Tuning a helical minibinder against a bacterial methyltransferase

The starting design was a 93-residue minibinder with three helices, set against a largely hydrophobic surface of a bacterial FkbM domain-containing methyltransferase.

Target sequence: MKLHNIKLLRQLFLPLFSKINPGNITINHHWTGERLLLHSFKHKGYWFYGKNRERKTMELAAKLIRENDTIVEIGGHIGYLSLYFSSLVKGGKVYVFEPAYNNLPYLKENLKTKENVVVIEKGVGSCNTHLPFYVENLTGQNNSFIINFPGYQKNKENAFYQEKNDVDEILVEVVKLDDFVEQMNIVPNFIKVDVEGFEFEVIKGMLCTLENFHPILMIEVQDNFEPIYQMMKKYGYKMLDENLNIINSHERLWMNTFFLHQDAHYKILNNLNIPS

Starting binder sequence: SDDNYEEVKEYLKKAQKVVKKLKKSNDPENKELIKYIKKMLKFVAKYLELMKENNGDGGPPDFDFGDDDDDDEDEYEEFDELLDDFFEDFFFL

In silico complex, binder last:
């Protein structure tokens, strides 16, 4: 869109949006029909775009998850995907990791009635430690262990929204997934990773889990494309996009990528018509 | 509040007038702009319906922005990027 047209749209609509700010609301979850508490503006993506924006990814996940599976979700946010996973694994269990204080009140409220979900208020990384974690208070979607995440600089120059716009730094407990898996004596079947650039550190902490249990992974890859590609290939994984296209190079590794083990998931790959 | 609904109505009328003027020109570039104005109007209408369902605030909106089948998923993704850019600036003005 041309810059002139963007400027016209802003002039027409910005004053309108300054008049409407209701705070927290409840919607019906698009996939489960359950109650979902969210902030109307901070979490606008969950109510405006509906089911269609992520349909292929959500439908593929449902084909790969069995009702007795153990799921690990790393980066639970407000629990939108956690509710979906909980509904898919009625005979199984979901372990959800979320360290951020701006997400946890929503996550806990949304999952409070789900008996097959365990919330862990910790980060996941390459070792058991405490790390600085940067909380972005505008949307809660840009929380990261990585300083200067993309939304930060724009926030400092605007005063329209009355909340403090600085990124808060907090100290967060981080666990190695391999140690958690051993301590809890669980067998992860499916692992979701969405941690805003920290994905490779998460992977480095689960190498025993990859080797021993061969979970299916769904990772929102946003950084470290070549290291992630090489590591997962080393551990015997084929990589698929949401359209079931095989990803054969790190240059094509992008966002929601599905990782299936070439041997352990042979039958699933055949049923999806993916060449061995 | 009721005052906010009346201001919203006035801005929606302004947006409709802009669409009418753009349609008269028959400029192909205006076709794209009209599309995004209509999507923004749908966003506002959907937001107001959501507020009505949650709180019962105000009366129903008088506006019917049509229900074109949103037939093109590529348009959907362009609008998503526009909304992300738009709301980033919106929250900081």
């Amino acid at each position: 869109m041309k810059l002139h047209n963007i400027k016209l749209l802003r002039q027409l609509f910005l004053p309108l949006f300054s008049k409407i700010n209701p705070g927290n609301i409840t919607i019906n979850h698009h996939w489960t029909g359950e109650r979902l508490l969210l902030h109307s503006f901070k979490h606008k993506g969950y109510w405006f775009y509906g089911k269609n924006r992520e349909r292929k990814t959500m439908e593929l996940a449902a084909k790969l998850i069995r009702e007795n599976d153990t799921i690990v979700e790393i980066g639970g946010h407000i629990g939108y995907l956690s509710l979906y996973f909980s509904s898919l694994v009625k005979g199984g269990k979901v372990y959800v990791f979320e360290p951020a204080y701006n997400n946890l009140p929503y996550l806990k409220e949304n999952l409070k009635t789900k008996e097959n979900v365990v919330v862990i208020e910790k980060g996941v990384g390459s070792c058991n430690t405490h790390l600085p974690f940067y909380v972005e208070n505008l949307t809660g979607q840009n929380n990261s262990f990585i300083i200067n995440f993309p939304g930060y600089q724009k926030n400092k120059e605007n005063a329209f929204y009355q909340e403090k716009n600085d990124v808060d730094e907090i100290l967060v407990e981080v666990v190695k997934l391999d140690d958690f898996v051993e301590q809890m004596n669980i067998v992860p079947n499916f692992i979701k990773v969405d941690v805003e650039g920290f994905e490779f550190e998460v992977i480095k902490g689960m190498l025993c889990t990859l080797e021993n249990f061969h979970p299916i992974l769904m990772i929102e890859v946003q950084d470290n494309f070549e290291p992630i590609y090489q590591m997962m290939k080393k551990y015997g994984y084929k990589m698929l996009d949401e359209n079931l296209n095989i990803i054969n190079s790190h240059e094509r590794l992008w966002m929601n990528t599905f990782f299936l083990h070439q041997d352990a998931h042979y039958k699933i790959l055949n049923n999806l018509n993916i060449p061995s | 509040s009721d005052d906010n609904y009346e201001e919203v109505k006035e801005y929606l009328k302004k947006a409709q007038k802009v669409v009418k003027k753009l349609k008269k020109s028959n400029d192909p570039e205006n076709k794209e702009l009209i599309k995004y104005i209509k999507k923004m109007l749908k966003f506002v209408a959907k937001y107001l319906e959501l507020m009505k369902e949650n709180n019962g605030d105000g009366g129903p909106p008088d506006f019917d922005f049509g229900d074109d089948d949103d037939d093109d998923e590529d348009e959907y993704e362009e609008f998503d990027e526009l909304l992300d850019d738009f709301f980033e600036d919106f929250f900081f003005l």

Binder helices 1 and 2 lay along the target's N-terminal helical region, covering L9, L12, F13, L16 and F17, and helix 2 continued to target W47 and F48. Helix 3 set phenylalanines against target L14, F17 and F41, and acidic residues against target R10 and R53. All structures and binding outcomes here were computed, and none was checked by experiment.

Each variant was built on the best design so far, the incumbent, and compared with it. Mutations always refer to the binder, and the residues they contact belong to the target.

The first variant was M40A+F43W+Y47L. Binder M40 had rested on target F13 and F17, F43 on F17, W47 and F48, and Y47 on I20, F41 and W47. The combination was predicted to diminish binding and could not be placed reliably on the target. Shrinking two side chains while enlarging a third may have spoiled the fit of helix 2.

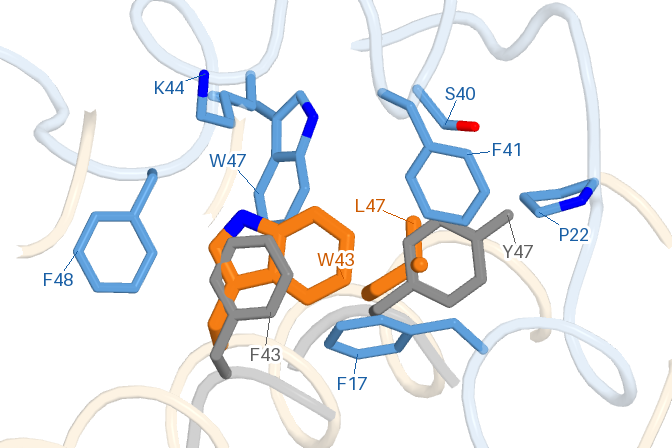
Y47L and F43W near target F17, F41, W47 and F48, with old side chains gray, new ones orange and target residues blue. Throughout, dashed lines are the polar contacts of just the one model drawn; the text counts only contacts that most of the models share.

M40W+D80Q changed the same methionine along with an aspartate that hydrogen-bonded to target Y49 and formed a salt bridge with R53. Predicted binding fell, again without a trustworthy pose. Tryptophan may have been too bulky at position 40, but the two effects could not be separated.

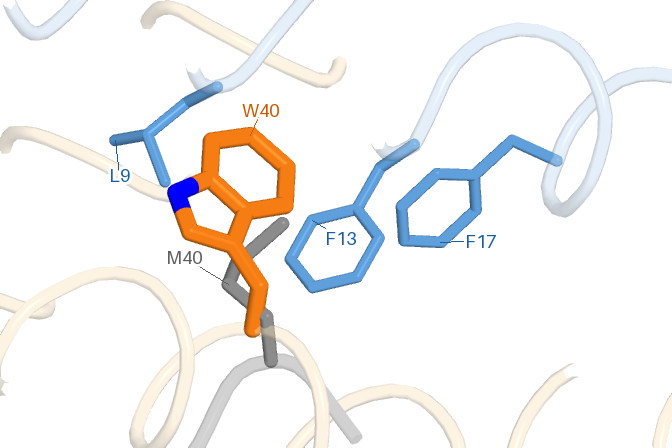
M40W beside target L9, F13 and F17.

D80M alone replaced that aspartate, the partner of target Y49 and R53. It was predicted to boost binding and became the incumbent. The methionine packed against target K44, F48 and Y49, while binder E81 gained a salt bridge to K154 and D84 reached L138. A flexible nonpolar chain apparently suited this aromatic patch well enough to outweigh the lost polar bonds.

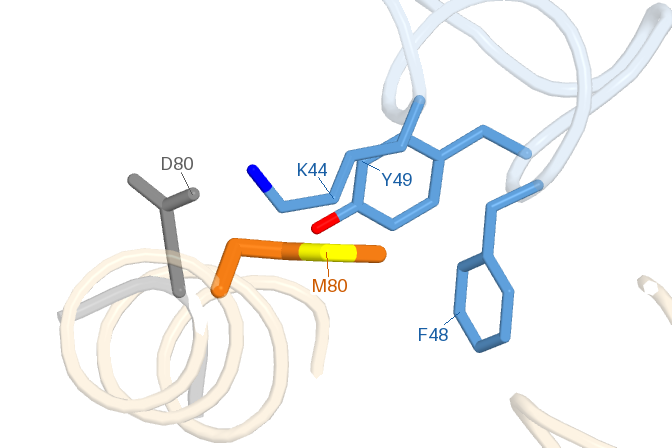
D80M with target K44, F48 and Y49, the old binder superimposed on the new pose.

E81D+E88Q altered the glutamates touching target K154 and L138, respectively. Predicted binding was essentially unchanged, and the incumbent stayed. The shorter D81 only grazed K154, while Q88 kept L138 and added Y161, so a small loss and gain may have canceled.

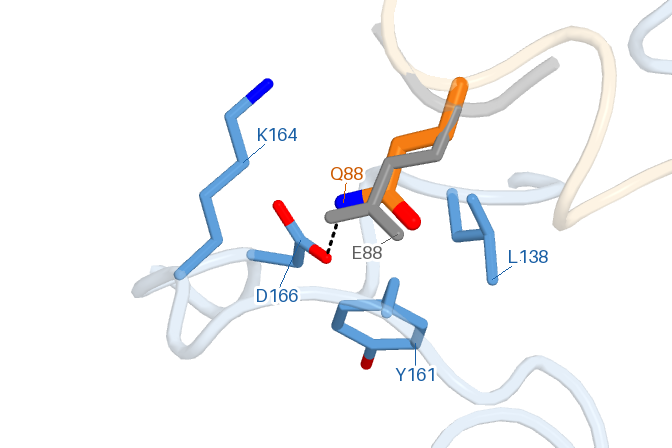
E88Q among target L138, Y161, K164 and D166.

In N4Q+D84L, the original asparagine had touched target K19, and the aspartate had paired with K44 and packed on L138. The variant was predicted to diminish binding, and its position on the target was uncertain. Losing the charge opposite K44 was one plausible cause.

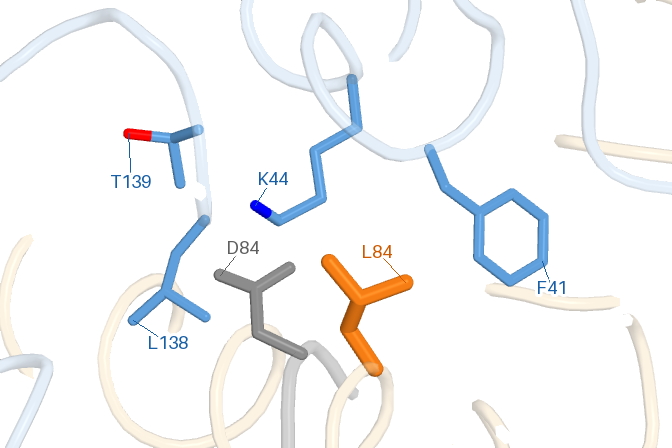
D84L near target F41, K44, L138 and T139.

F43L+L83Y+F91H followed. Binder F43 had contacted target F17, K44, W47 and F48, L83 had met F41 and K44, and F91 had met P22 and F41. Predicted binding dropped sharply, with no dependable pose to inspect. Changing size or polarity at three neighboring hydrophobic sites probably disrupted their packing.

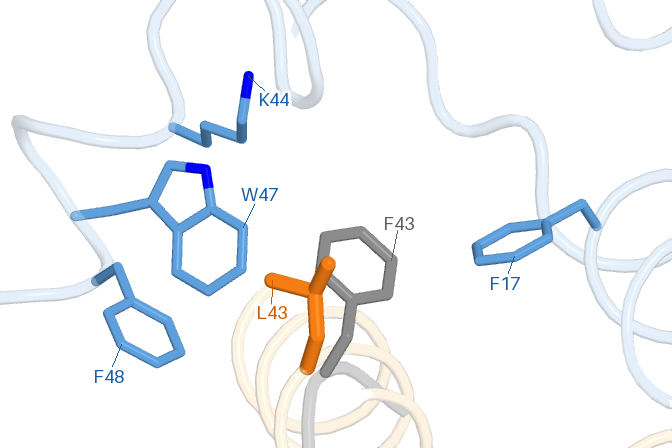
F43L with target F17, K44, W47 and F48.

E81Q+F86L+F90L changed the partner of target K154 and two phenylalanines, one against I6, L9 and R10, the other against L14, F17 and S18. Together they were predicted to boost binding, and all were carried forward. Q81 hydrogen-bonded to target N155, the leucines kept most of the old contacts, and binder L83 and F92 reached F17 and F41, respectively. Smaller hydrophobic side chains may have let helix 3 settle better, although no mutation was tested alone.

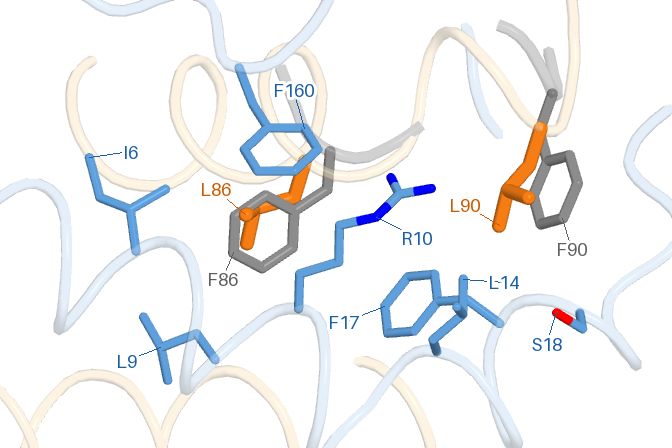
F86L and F90L along target I6, L9, R10, L14, F17 and S18.

F87R+L93M replaced a ring lying on target R10, F13, L14 and F17, and a terminal leucine that just brushed K164. The pair made little difference to predicted binding and was set aside. R87 turned toward target P22 and F41, and M93 found no lasting partner. Binder L86 picked up F17, perhaps compensating for the missing ring.

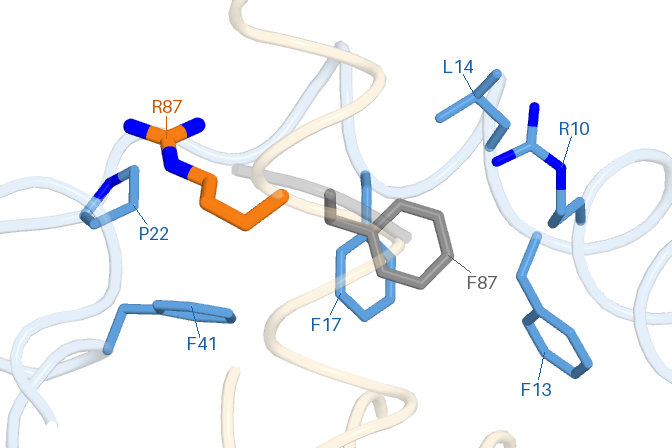
F87R with target R10, F13, L14, F17, P22 and F41.

E73L removed a glutamate that paired with target R53 and touched M255, but also sat near the like-charged E54. Binding was predicted to hold steady, so E73 remained. The leucine packed on R53 and M255, suggesting that added packing and relief of repulsion roughly repaid the lost salt bridge.

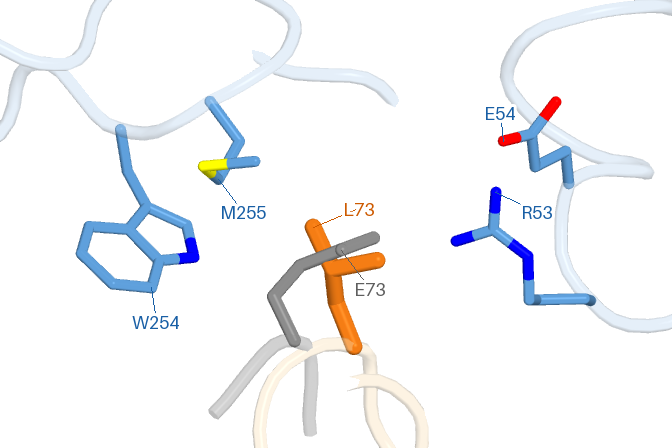
E73L near target R53, E54, W254 and M255.

Next came Y47H+E75Q+L90M. Binder Y47 had packed on target I20 and W47 and hydrogen-bonded to S40, E75 had no regular partner, and L90 lay on L14, F17 and S18. The variant was predicted to bind about as well as the incumbent, which was retained. H47 preserved the tyrosine's contacts and added P22, M90 matched the leucine's, and Q75 skimmed Y49. The replacements seemed to do much the same jobs.

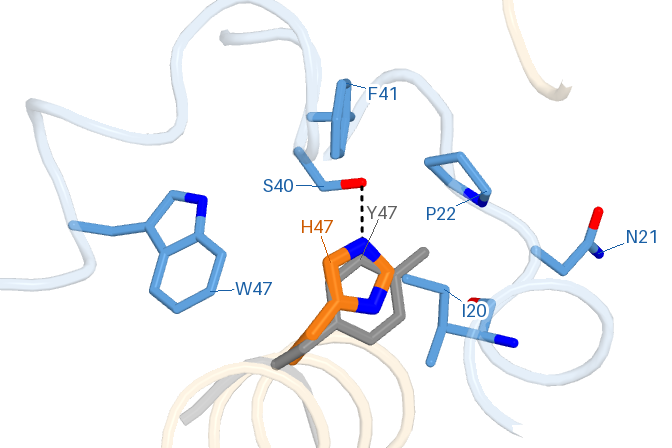
Y47H beside target I20, P22, S40 and W47.

N4I+Y76Q changed an asparagine that by now had no stable contact and a tyrosine lying on target G45, Y49 and R53. The pair was predicted to boost binding and gave a new incumbent. I4 lightly touched K19, while Q76 kept Y49 and hydrogen-bonded to the backbone of N52. Binder M80 also reached G45, and D85 bonded to N158. A slimmer polar residue may have fitted position 76 better, though I4 could have contributed.

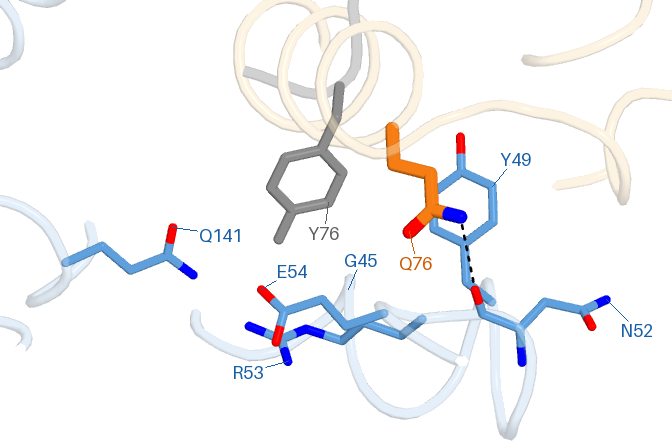
Y76Q among target G45, Y49, N52 and R53.

In Y11D+F87Y, binder Y11 had packed on target L16 and bonded to the backbone of L12, while F87 covered R10, F13, L14 and F17. Predicted binding scarcely moved, and neither mutation was kept. D11 touched P15 and L16 and formed a salt bridge with K19, but binder E7 lost its own bridge to that lysine. Y87 kept F17 and shifted toward I20, P22 and F41. Contacts appeared to be exchanged with little net benefit.

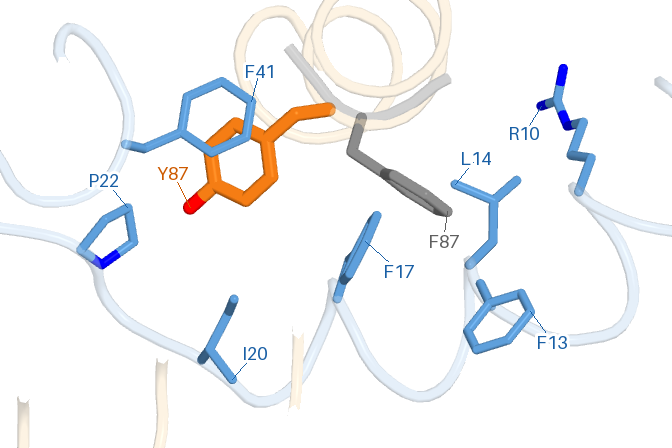
F87Y with target R10, F13, L14, F17, I20, P22 and F41.

E73D+Q76E+L90S altered a glutamate near target E54 and E242, the glutamine bonded to N52, and the leucine on L14 and F17. This set was predicted to diminish binding. D73 remained near E242, E76 lost the backbone hydrogen bond, and S90 made only glancing contact with R10 and L14. Extra negative charge near an acidic region and lost hydrophobic cover were both likely costs.

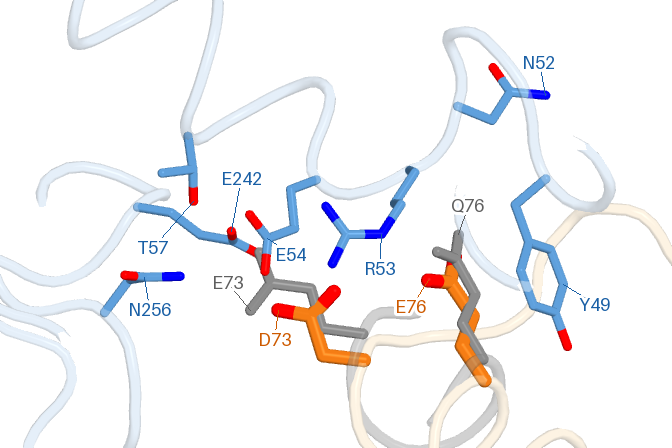
E73D and Q76E near target Y49, N52, R53, E54 and E242.

F79I+L86K+L90H changed the residues packing on target F48, on I6, R10 and F160, and on L14 and F17, respectively. Weaker binding was predicted. I79 still met F48, but K86 no longer packed on R10 or F160, and H90 traded L14 for S18. A lysine beside an arginine and a polar ring on a greasy surface probably both fitted poorly.

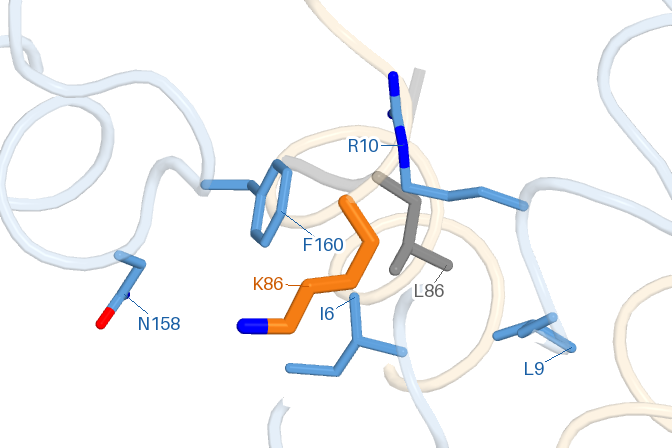
L86K with target I6, L9, R10 and F160.

Y11D+Y47W revisited the tyrosine at target L12 and L16, together with the one at I20, S40 and W47. It was predicted to boost binding and replaced the incumbent. D11 again paired with K19. The new tryptophan kept the old contacts, including the S40 hydrogen bond, and added F17, P22 and F41. Its larger ring plausibly filled this site more completely, but neither mutation was isolated.

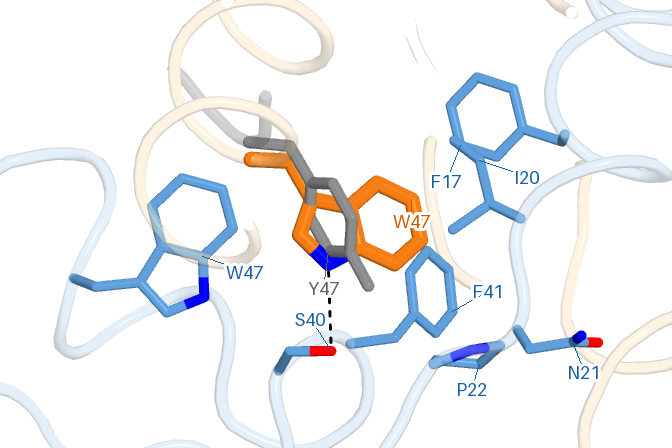
Y47W among target F17, I20, P22, S40, F41 and W47.

I37L+F87Y changed the isoleucine on target L12 and F13 and the phenylalanine on R10, F13, L14 and F17. Here the mutations were predicted to diminish binding. L37 exchanged L12 for L9, and Y87 packed only on F41. Since F87Y had been tolerated in an earlier pairing, the cost may have come from I37L or from the changed surroundings.

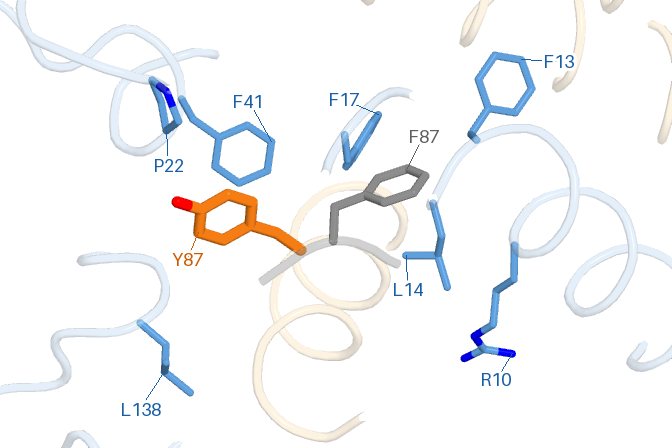
F87Y near target R10, F13, L14, F17 and F41.

In Q76W+D84I+L93F, binder Q76 had engaged target Y49 and N52, D84 had paired with K44 and touched T139, and L93 had no consistent contact. The variant was predicted to diminish binding greatly. The pose shifted, neither new aromatic residue held a contact, and I84 landed on F48 and Y49. Losing both polar anchors may have let helix 3 slip.

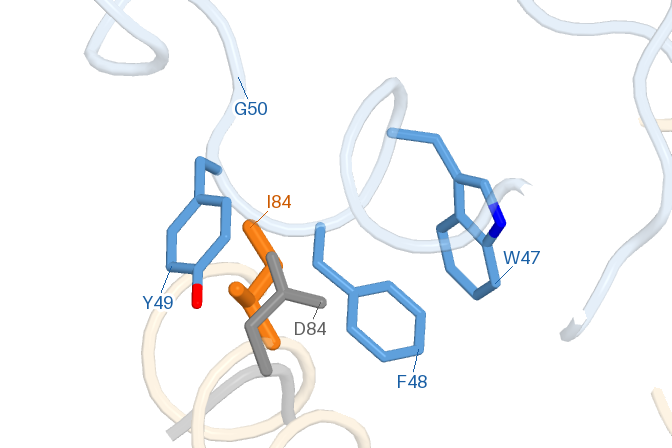
D84I with target W47, F48, Y49 and G50, the old binder superimposed on the new pose.

The best design carried N4I+Y11D+Y47W+Y76Q+D80M+E81Q+F86L+F90L. Its interface was modelled with confidence, and it was predicted to bind far better than the starting design.

Final binder sequence: SDDIYEEVKEDLKKAQKVVKKLKKSNDPENKELIKYIKKMLKFVAKWLELMKENNGDGGPPDFDFGDDDDDDEDEQEEFMQLLDDLFEDLFFL

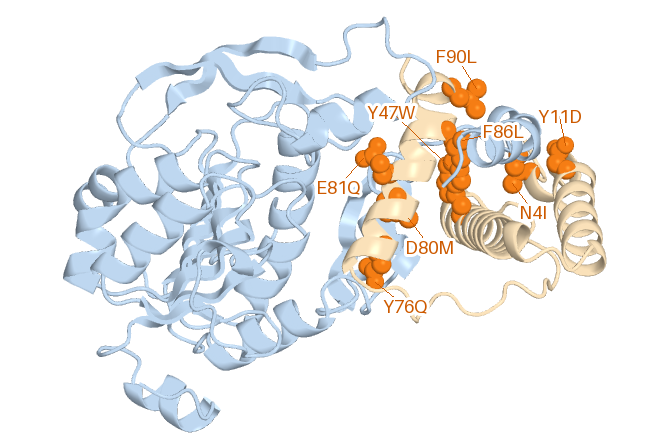
The final complex, with the target pale blue, the binder pale orange and side chains that differ from the start shown as orange spheres.

Overall, the predictions favored hydrophobic cover of target L12, F13, L14, F17, F41, W47 and F48. Binder I37, M40, F43, L83 and F91 supplied much of it, and every variant that altered them fared worse, though always with other mutations present. The preferred designs had a large, hydrogen-bonding aromatic at binder position 47, methionine at 80, and leucine at 86 and 90, with methionine also tolerated at 90. Around this core, they placed glutamines at 76 and 81 to bond with target N52 and N155, and aspartates at 11 and 84 opposite target K19 and K44. D80M was the only gain traced to a single mutation. On the evidence of combined changes, the predictions argued against polar residues at 86 and 90, hydrophobic replacements for D84, tryptophan or glutamate at 76, and large changes of size at 40 and 43.